The target is a bacterial N-acetylmuramidase.

Target sequence: MADFLQAFESMIRNEGGYKLHSVEGDRGGMTYAGIARNFHPNWPGWAAIDRGDIPDSELVRQFYRMNFWTPIRGDNITSQEVARNVFDFAVNAGVATSVRLAQIVSGATPDGKIGPKTLAALNTIDPEKFVLAFALAKLARYRDIVTKDRTQQKFLLGWINRTLREAA

Starting binder sequence: SDLRRAFFDFVQDLTDRLRDDPDGRRSLASLFPKFVRIFVRFLEKSGSISPDDRRLLADVLDLYSRFSR

Structure prediction before any mutation:
Amino acid sequence: MADFLQAFESMIRNEGGYKLHSVEGDRGGMTYAGIARNFHPNWPGWAAIDRGDIPDSELVRQFYRMNFWTPIRGDNITSQEVARNVFDFAVNAGVATSVRLAQIVSGATPDGKIGPKTLAALNTIDPEKFVLAFALAKLARYRDIVTKDRTQQKFLLGWINRTLREAA
Amino acid sequence: SDLRRAFFDFVQDLTDRLRDDPDGRRSLASLFPKFVRIFVRFLEKSGSISPDDRRLLADVLDLYSRFSR
């Protein structure tokens, strides 16, 4: 069965590590370790940041486990690489979006809900085939995003490079 | 087959967006072999390569050939 800590360590590197920053015009606002304050104002780590302290790293791990790993049922996915890819994209695009893309790729009904049939599909597909197909599906989605919102084009090459590294 | 077409559309759109920017062209030139490799690996893992798959691969390679000149 897939391991959360292995997936988390890979994902946190892709998010730039344990950094505090703000990007002008970013809807997420102040961001620590990939956690956007405007989307997660009640994350307990903000109290430390407001005091000028460094939040406990366990608060970061708990955030990603509860908000992304548990909802994709990562502990019930057999392949580490399948789980890591679904988890990492869930962090980037949301749980429902990542699960829907994984369902399309694995031949399950693309309803964005991870039930027994979706888990069976994820655990039956050849993991290398899944990783390759999931990468192609993400690239197609990034094209759709920048077509609908051209202000996102500045992120496109970064998204492409991340996708290609994860499929390598 | 929908995924295959979506990937071609992606490569074509990216090429169109970056072709007039020297930095973008340099990035695309470095990315294009990776696009071909991932697509070929995907076709191999998907079983037999259909005539439609061959045409789509030829179209991707043609984009690369025109761009790399």

Every structure and binding outcome described here is a computational prediction, and none has been measured.

D13Q replaces an aspartate on the binder's first helix that forms a salt bridge with target R143. The variant is predicted to bind far worse than the incumbent, the best design so far, which here is the starting binder. No reliable bound arrangement emerges. Glutamine is polar but uncharged, so the likely cost is the lost attraction to the arginine.

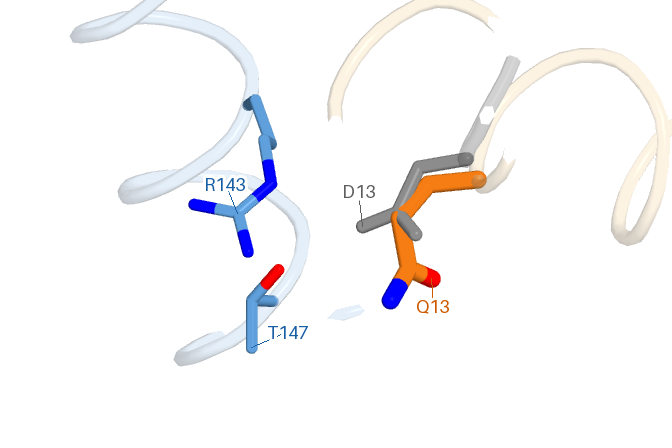
D13Q is shown near target R143 and T147, with the old side chain gray, the new one orange and target residues blue, as in all close-ups. The close-ups each come from a single predicted structure, whose polar contacts are dashed; the description keeps to bonds found in a majority of the models.

L31I alters a leucine on the binder's second helix that rests against target I160. With this replacement, the target is expected to find the binder a looser partner. The isoleucine reaches I160, N161 and L164, so the contacts do not explain the decline. Its branch close to the backbone may suit the helix less well.

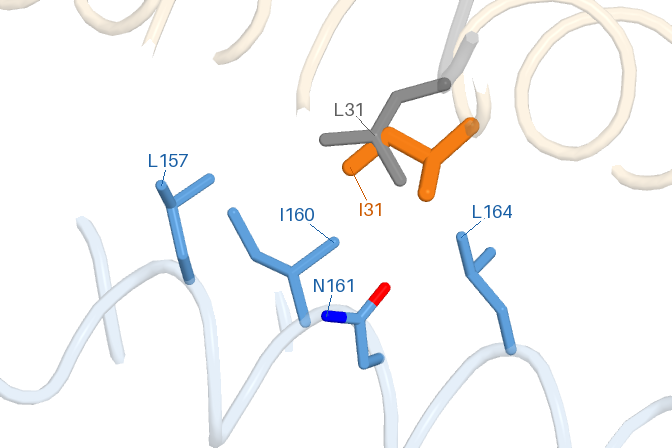
L31I is shown with target L157, I160, N161 and L164.

K34R/K45E changes two lysines of the second helix. K34 lies against target L164, while K45 forms salt bridges with target D126 and E128 and also touches K129. Together, the replacements are predicted to be strongly detrimental, and the mutant cannot be placed with confidence. A glutamate facing two acidic residues is a plausible cause, although this pair does not separate the two effects.

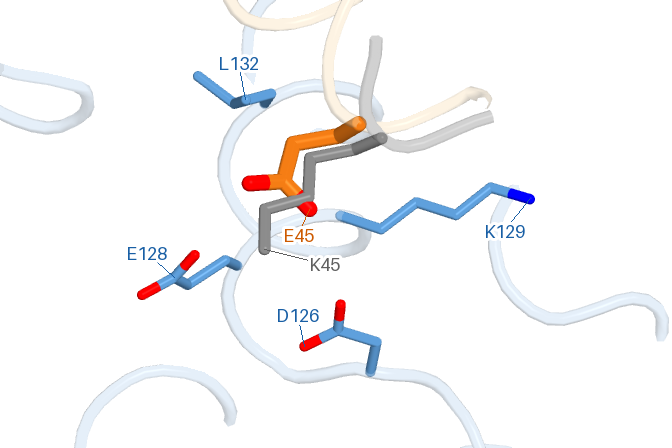
K45E is shown with target D126, E128, K129 and L132.

F35K replaces a second-helix phenylalanine that contacts target I160 and L164. This variant binds far worse in the prediction, which yields no trustworthy complex. Lysine would bring a charge among hydrophobic side chains, where it probably has neither water nor an acidic partner to stabilize it.

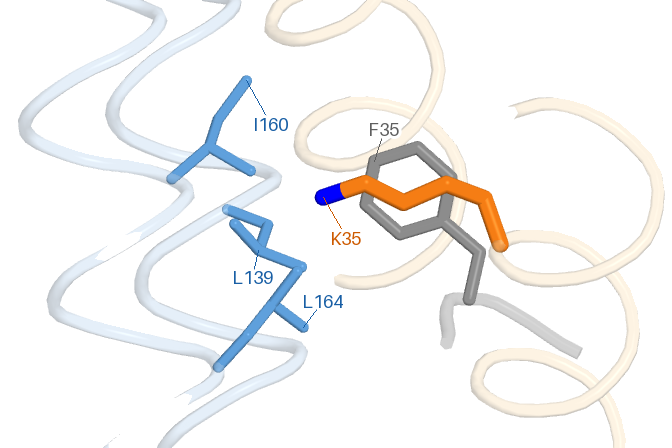
F35K, laid onto the incumbent's pose, is shown with target L139, I160 and L164.

F42T/S46E affects a binder phenylalanine seated on target L132, A133 and L136, and a serine one turn later that grazes target K129. The target is expected to find this mutant a much looser partner. Its position on the target is uncertain. Trading a large ring for a small polar group may strip the hydrophobic patch of its cover, but the glutamate could also contribute.

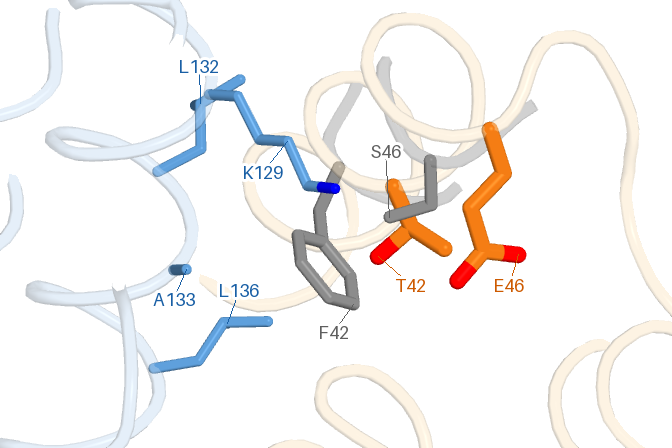
F42T/S46E, laid onto the incumbent's pose, is shown with target K129, L132, A133 and L136.

D13R returns to the binder aspartate paired with target R143. The replacement is predicted to be very harmful to binding, and again no dependable complex forms. Arginine would both remove the salt bridge and set one positive charge against another. Taken with D13Q, this suggests that the site needs a negative charge.

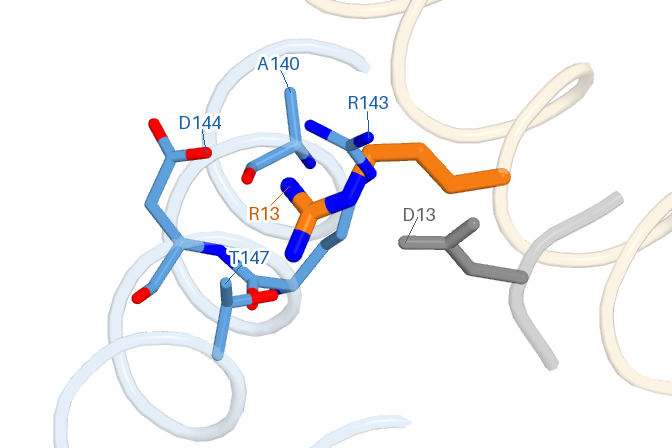
D13R, laid onto the incumbent's pose, is shown with target A140, R143, D144 and T147.

R41L replaces a second-helix arginine that forms a salt bridge with target E128, lies along L132 and hydrogen bonds to the backbone of A167. The variant is predicted to bind worse. Leucine retains only the L132 contact, and elsewhere binder R17 sits close to the like-charged target R150. A wholly nonpolar side chain may be a poor match for the polar surroundings of position 41.

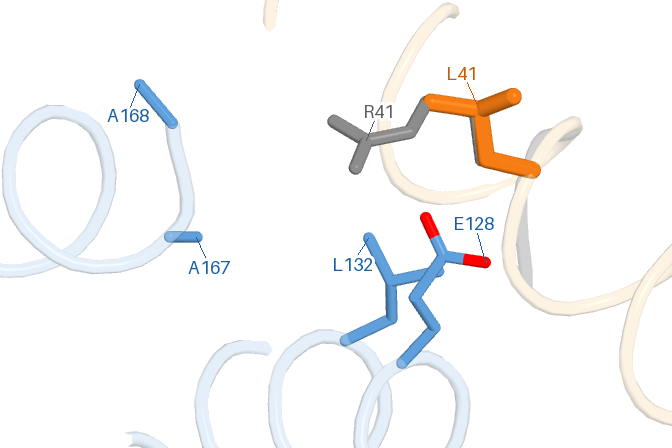
R41L is shown with target E128, L132, A167 and A168.

F7K/F39Y changes a phenylalanine on each of these binder helices. F7 contacts target L136 and L139, while F39 only brushes L136. The target is expected to hold this mutant far more loosely, and no convincing bound structure results. Both replacements add polarity near hydrophobic target residues. The lysine's charge seems the greater liability, but the two are not tested separately.

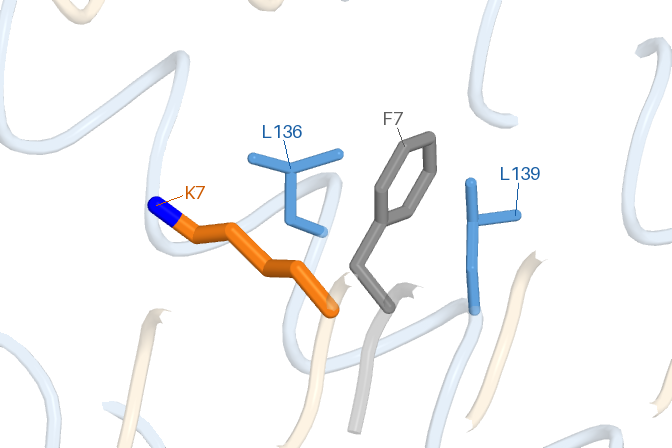
F7K is shown with target L136 and L139.

K34R/I38V alters the binder lysine beside target L164 and, one turn along the second helix, an isoleucine touching target L132, L136 and L164. The pair is predicted to benefit binding, and this mutant becomes the incumbent. R34 keeps L164 and extends to R165, while V38 keeps L136 and L164 and exchanges L132 for A167. Binder L31 also gains target N161. A smaller side chain at 38 may let the helix settle more comfortably, although neither replacement can be credited alone.

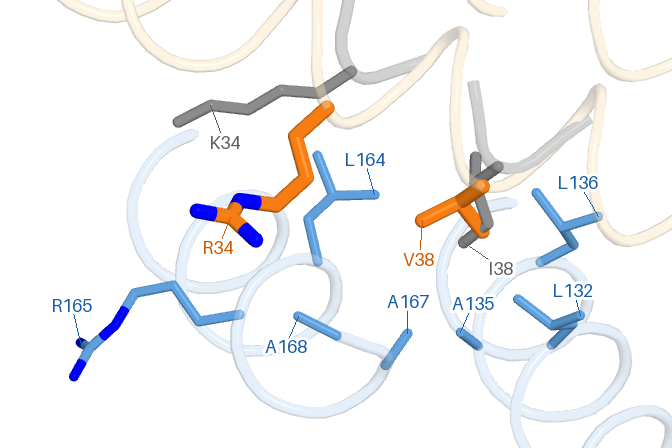
K34R/I38V is shown with target L132, A135, L136, L164, R165, A167 and A168.

R17Y replaces a first-helix arginine that, in the incumbent, hydrogen bonds to target T147 and Q153 but lies near the positive R150. The variant is predicted to bind better and is carried forward. Y17 nestles against V146, R150, Q153 and L156, hydrogen bonds to T147 and makes a backbone hydrogen bond with Q153. Binder F10 gains target L156, while L31 loses N161. Tyrosine probably helps by removing repulsion and supplying a broad ring that still allows hydrogen bonding.

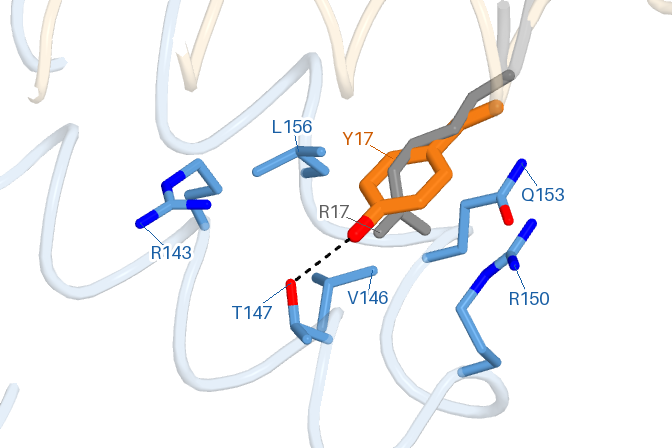
R17Y is shown with target R143, V146, T147, R150, Q153 and L156.

F35L changes the binder phenylalanine that now touches target L136, L139 and L164. The target is expected to find this mutant a tighter partner, and it becomes the incumbent. L35 itself touches only L164, but its neighbors adjust. Binder F7, S27 and L31 gain target L136, L157 and N161, respectively, while F10 loses L156 and V38 loses L164 and A167. A smaller side chain that remains hydrophobic, unlike the earlier lysine, may allow the helices to seat better.

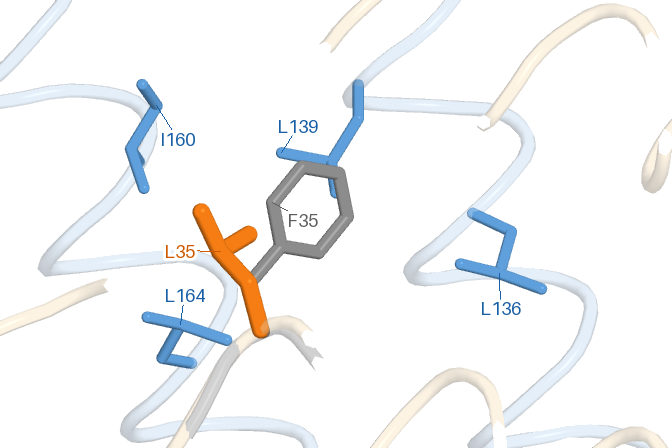
F35L is shown with target L136, L139, I160 and L164.

F7M replaces the first-helix ring that rests on target L136. The change is predicted to be detrimental to binding. Methionine makes only marginal contact with L136. Binder V38 regains target L164, but D9, S27 and L31 lose R143, L157 and N161, respectively. A flexible chain probably fills this space less well than a rigid ring.

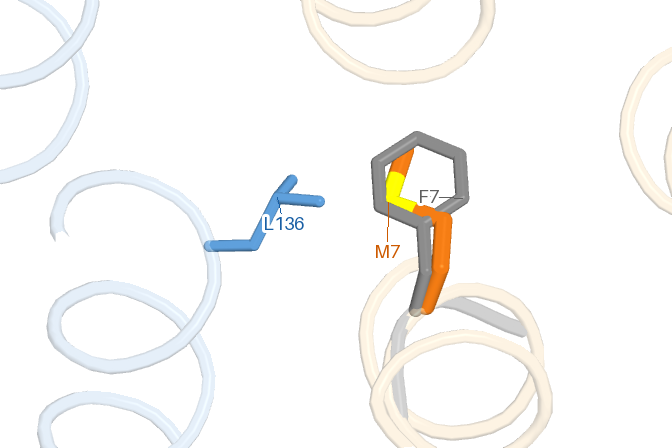
F7M is shown with target L136.

F42V alters the second-helix phenylalanine that covers target A133 and L136 in the incumbent. This variant is predicted to bind far worse. Valine touches L132 and L136, and binder V38 picks up L164, but binder L3 loses A133 and A137, and F7 loses L136. The large ring appears to support the neighboring first helix as well as contacting the target directly.

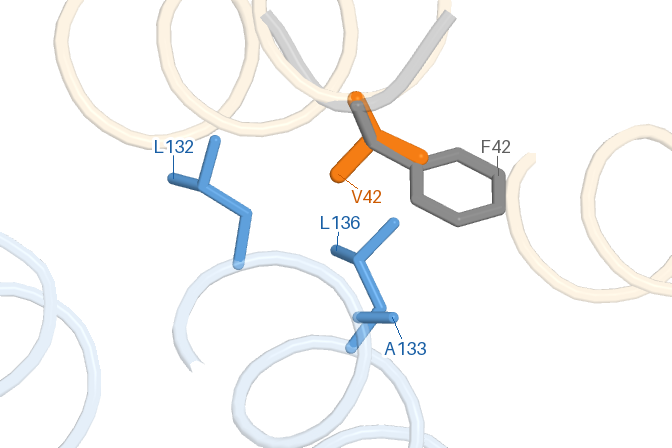
F42V is shown with target L132, A133 and L136.

R34H/R41Q replaces two binder arginines. R34 lies against target L164, and R41 engages target E128, L132 and the A167 backbone. The target is expected to find this an essentially unchanged partner, so the incumbent stays. H34 keeps L164, Q41 keeps only L132, and binder K45 gains L132. The salt bridge at 41 therefore seems dispensable in this setting. Glutamine may suit the site better than leucine did, although the background differs and H34 could be compensating.

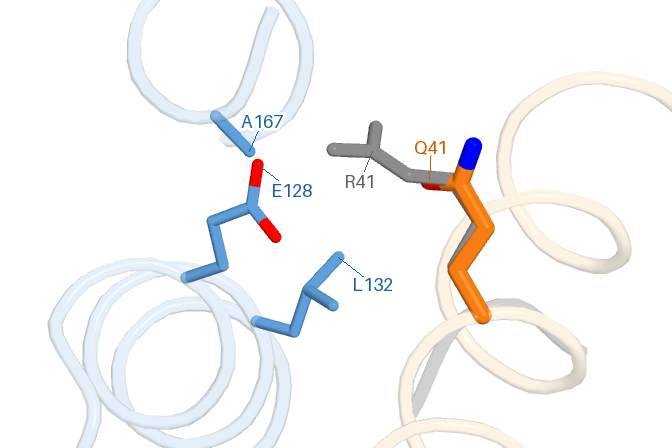
R41Q is shown with target E128, L132 and A167.

F7L again changes the binder phenylalanine on target L136. The replacement is predicted to be severely detrimental to binding. Leucine holds no consistent contact with the target, although binder V38 regains L164. Hydrophobicity alone appears insufficient here, and the larger penalty relative to methionine may reflect leucine's shorter reach.

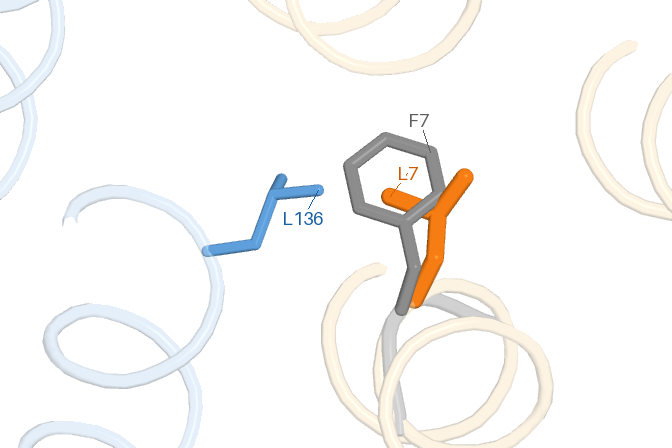
F7L is shown with target L136.

F39G removes a second-helix side chain that now contacts target L136. The variant binds far worse in the prediction, with no well-defined placement on the target. Glycine leaves a cavity and tends to destabilize helices, so the damage may involve the binder's own fold as well as the interface.

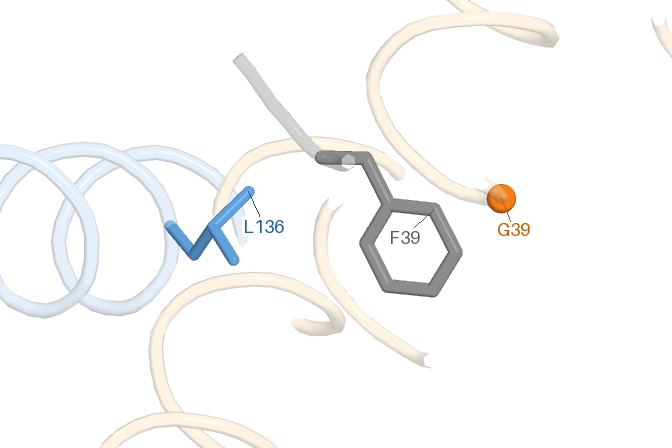
F39G, laid onto the incumbent's pose, is shown with target L136.

F10Y adds a hydroxyl to a first-helix ring lodged among target L139, R143 and I160. The target is expected to find this mutant a far looser partner. Y10 keeps L139 and R143 but loses I160. Binder L3 and D9 also lose A137 and R143, respectively, while V38 gains L164. The site probably has no room or hydrogen-bonding partner for the hydroxyl.

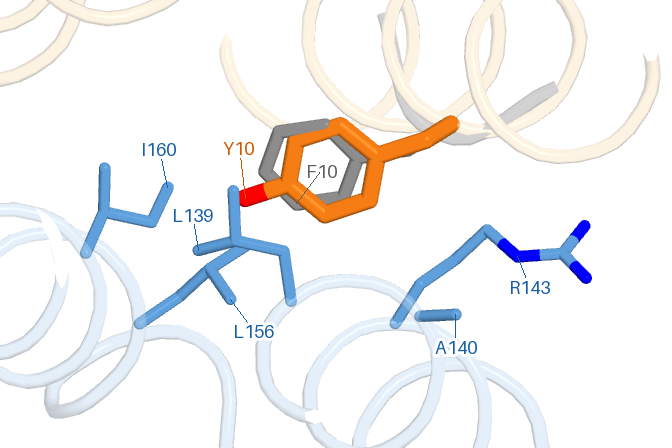
F10Y is shown with target L139, A140, R143, L156 and I160.

K45E, this time alone, replaces the binder lysine that forms salt bridges with target D126 and E128. It is predicted to be highly detrimental to binding. E45 still touches E128 and K129 but now lies close to the negative charges of D126 and E128, and the binder shifts. Binder F10, L14 and Y17 gain A140, R143 and T147, respectively, while L3 loses A133, L136 and A137. Repulsion is the likely cause, and could also account for the earlier K34R/K45E result.

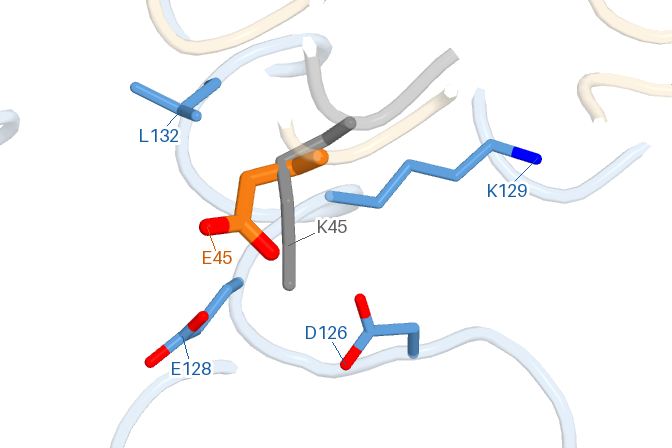
K45E is shown with target D126, E128, K129 and L132.

R34Y replaces the binder arginine alongside target L164. The variant shows no predicted gain or loss, and the incumbent is retained. Tyrosine makes the same L164 contact. This position appears to accept quite different side chains, provided they can lie against that leucine.

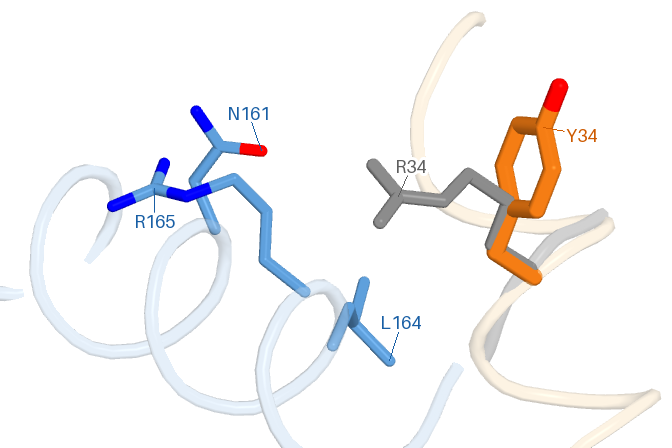
R34Y is shown with target N161, L164 and R165.

The best design overall carries R17Y/K34R/F35L/I38V. It is predicted to bind far better than the starting binder, with a confidently modelled interface.

Final binder sequence: SDLRRAFFDFVQDLTDYLRDDPDGRRSLASLFPRLVRVFVRFLEKSGSISPDDRRLLADVLDLYSRFSR

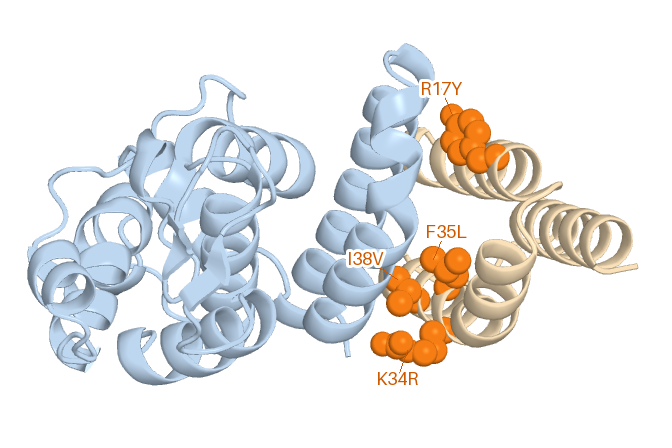
The whole final complex is shown with the target pale blue, the binder pale orange and the side chains that differ from the start as orange spheres.

The predictions favor a binder that covers the target's hydrophobic surface around L136, L139, I160 and L164 with closely fitted nonpolar side chains. Phenylalanine is preferred at binder positions 7, 10, 39 and 42, and leucine at 31 and 35. Valine at 38 is supported only in combination with arginine at 34. Around this core, the predictions favor an acid at 13 facing target R143, a base at 45 facing target D126 and E128, and tyrosine at 17 against target V146, T147, R150, Q153 and L156. Position 34 is permissive, and 41 appears to accept a polar residue without a charge. The changes to avoid are shrinking the four phenylalanines, adding a hydroxyl at 10, placing charge in the hydrophobic core, neutralizing 13, reversing the charge at 13 or 45, and using isoleucine at 31 or leucine at 41.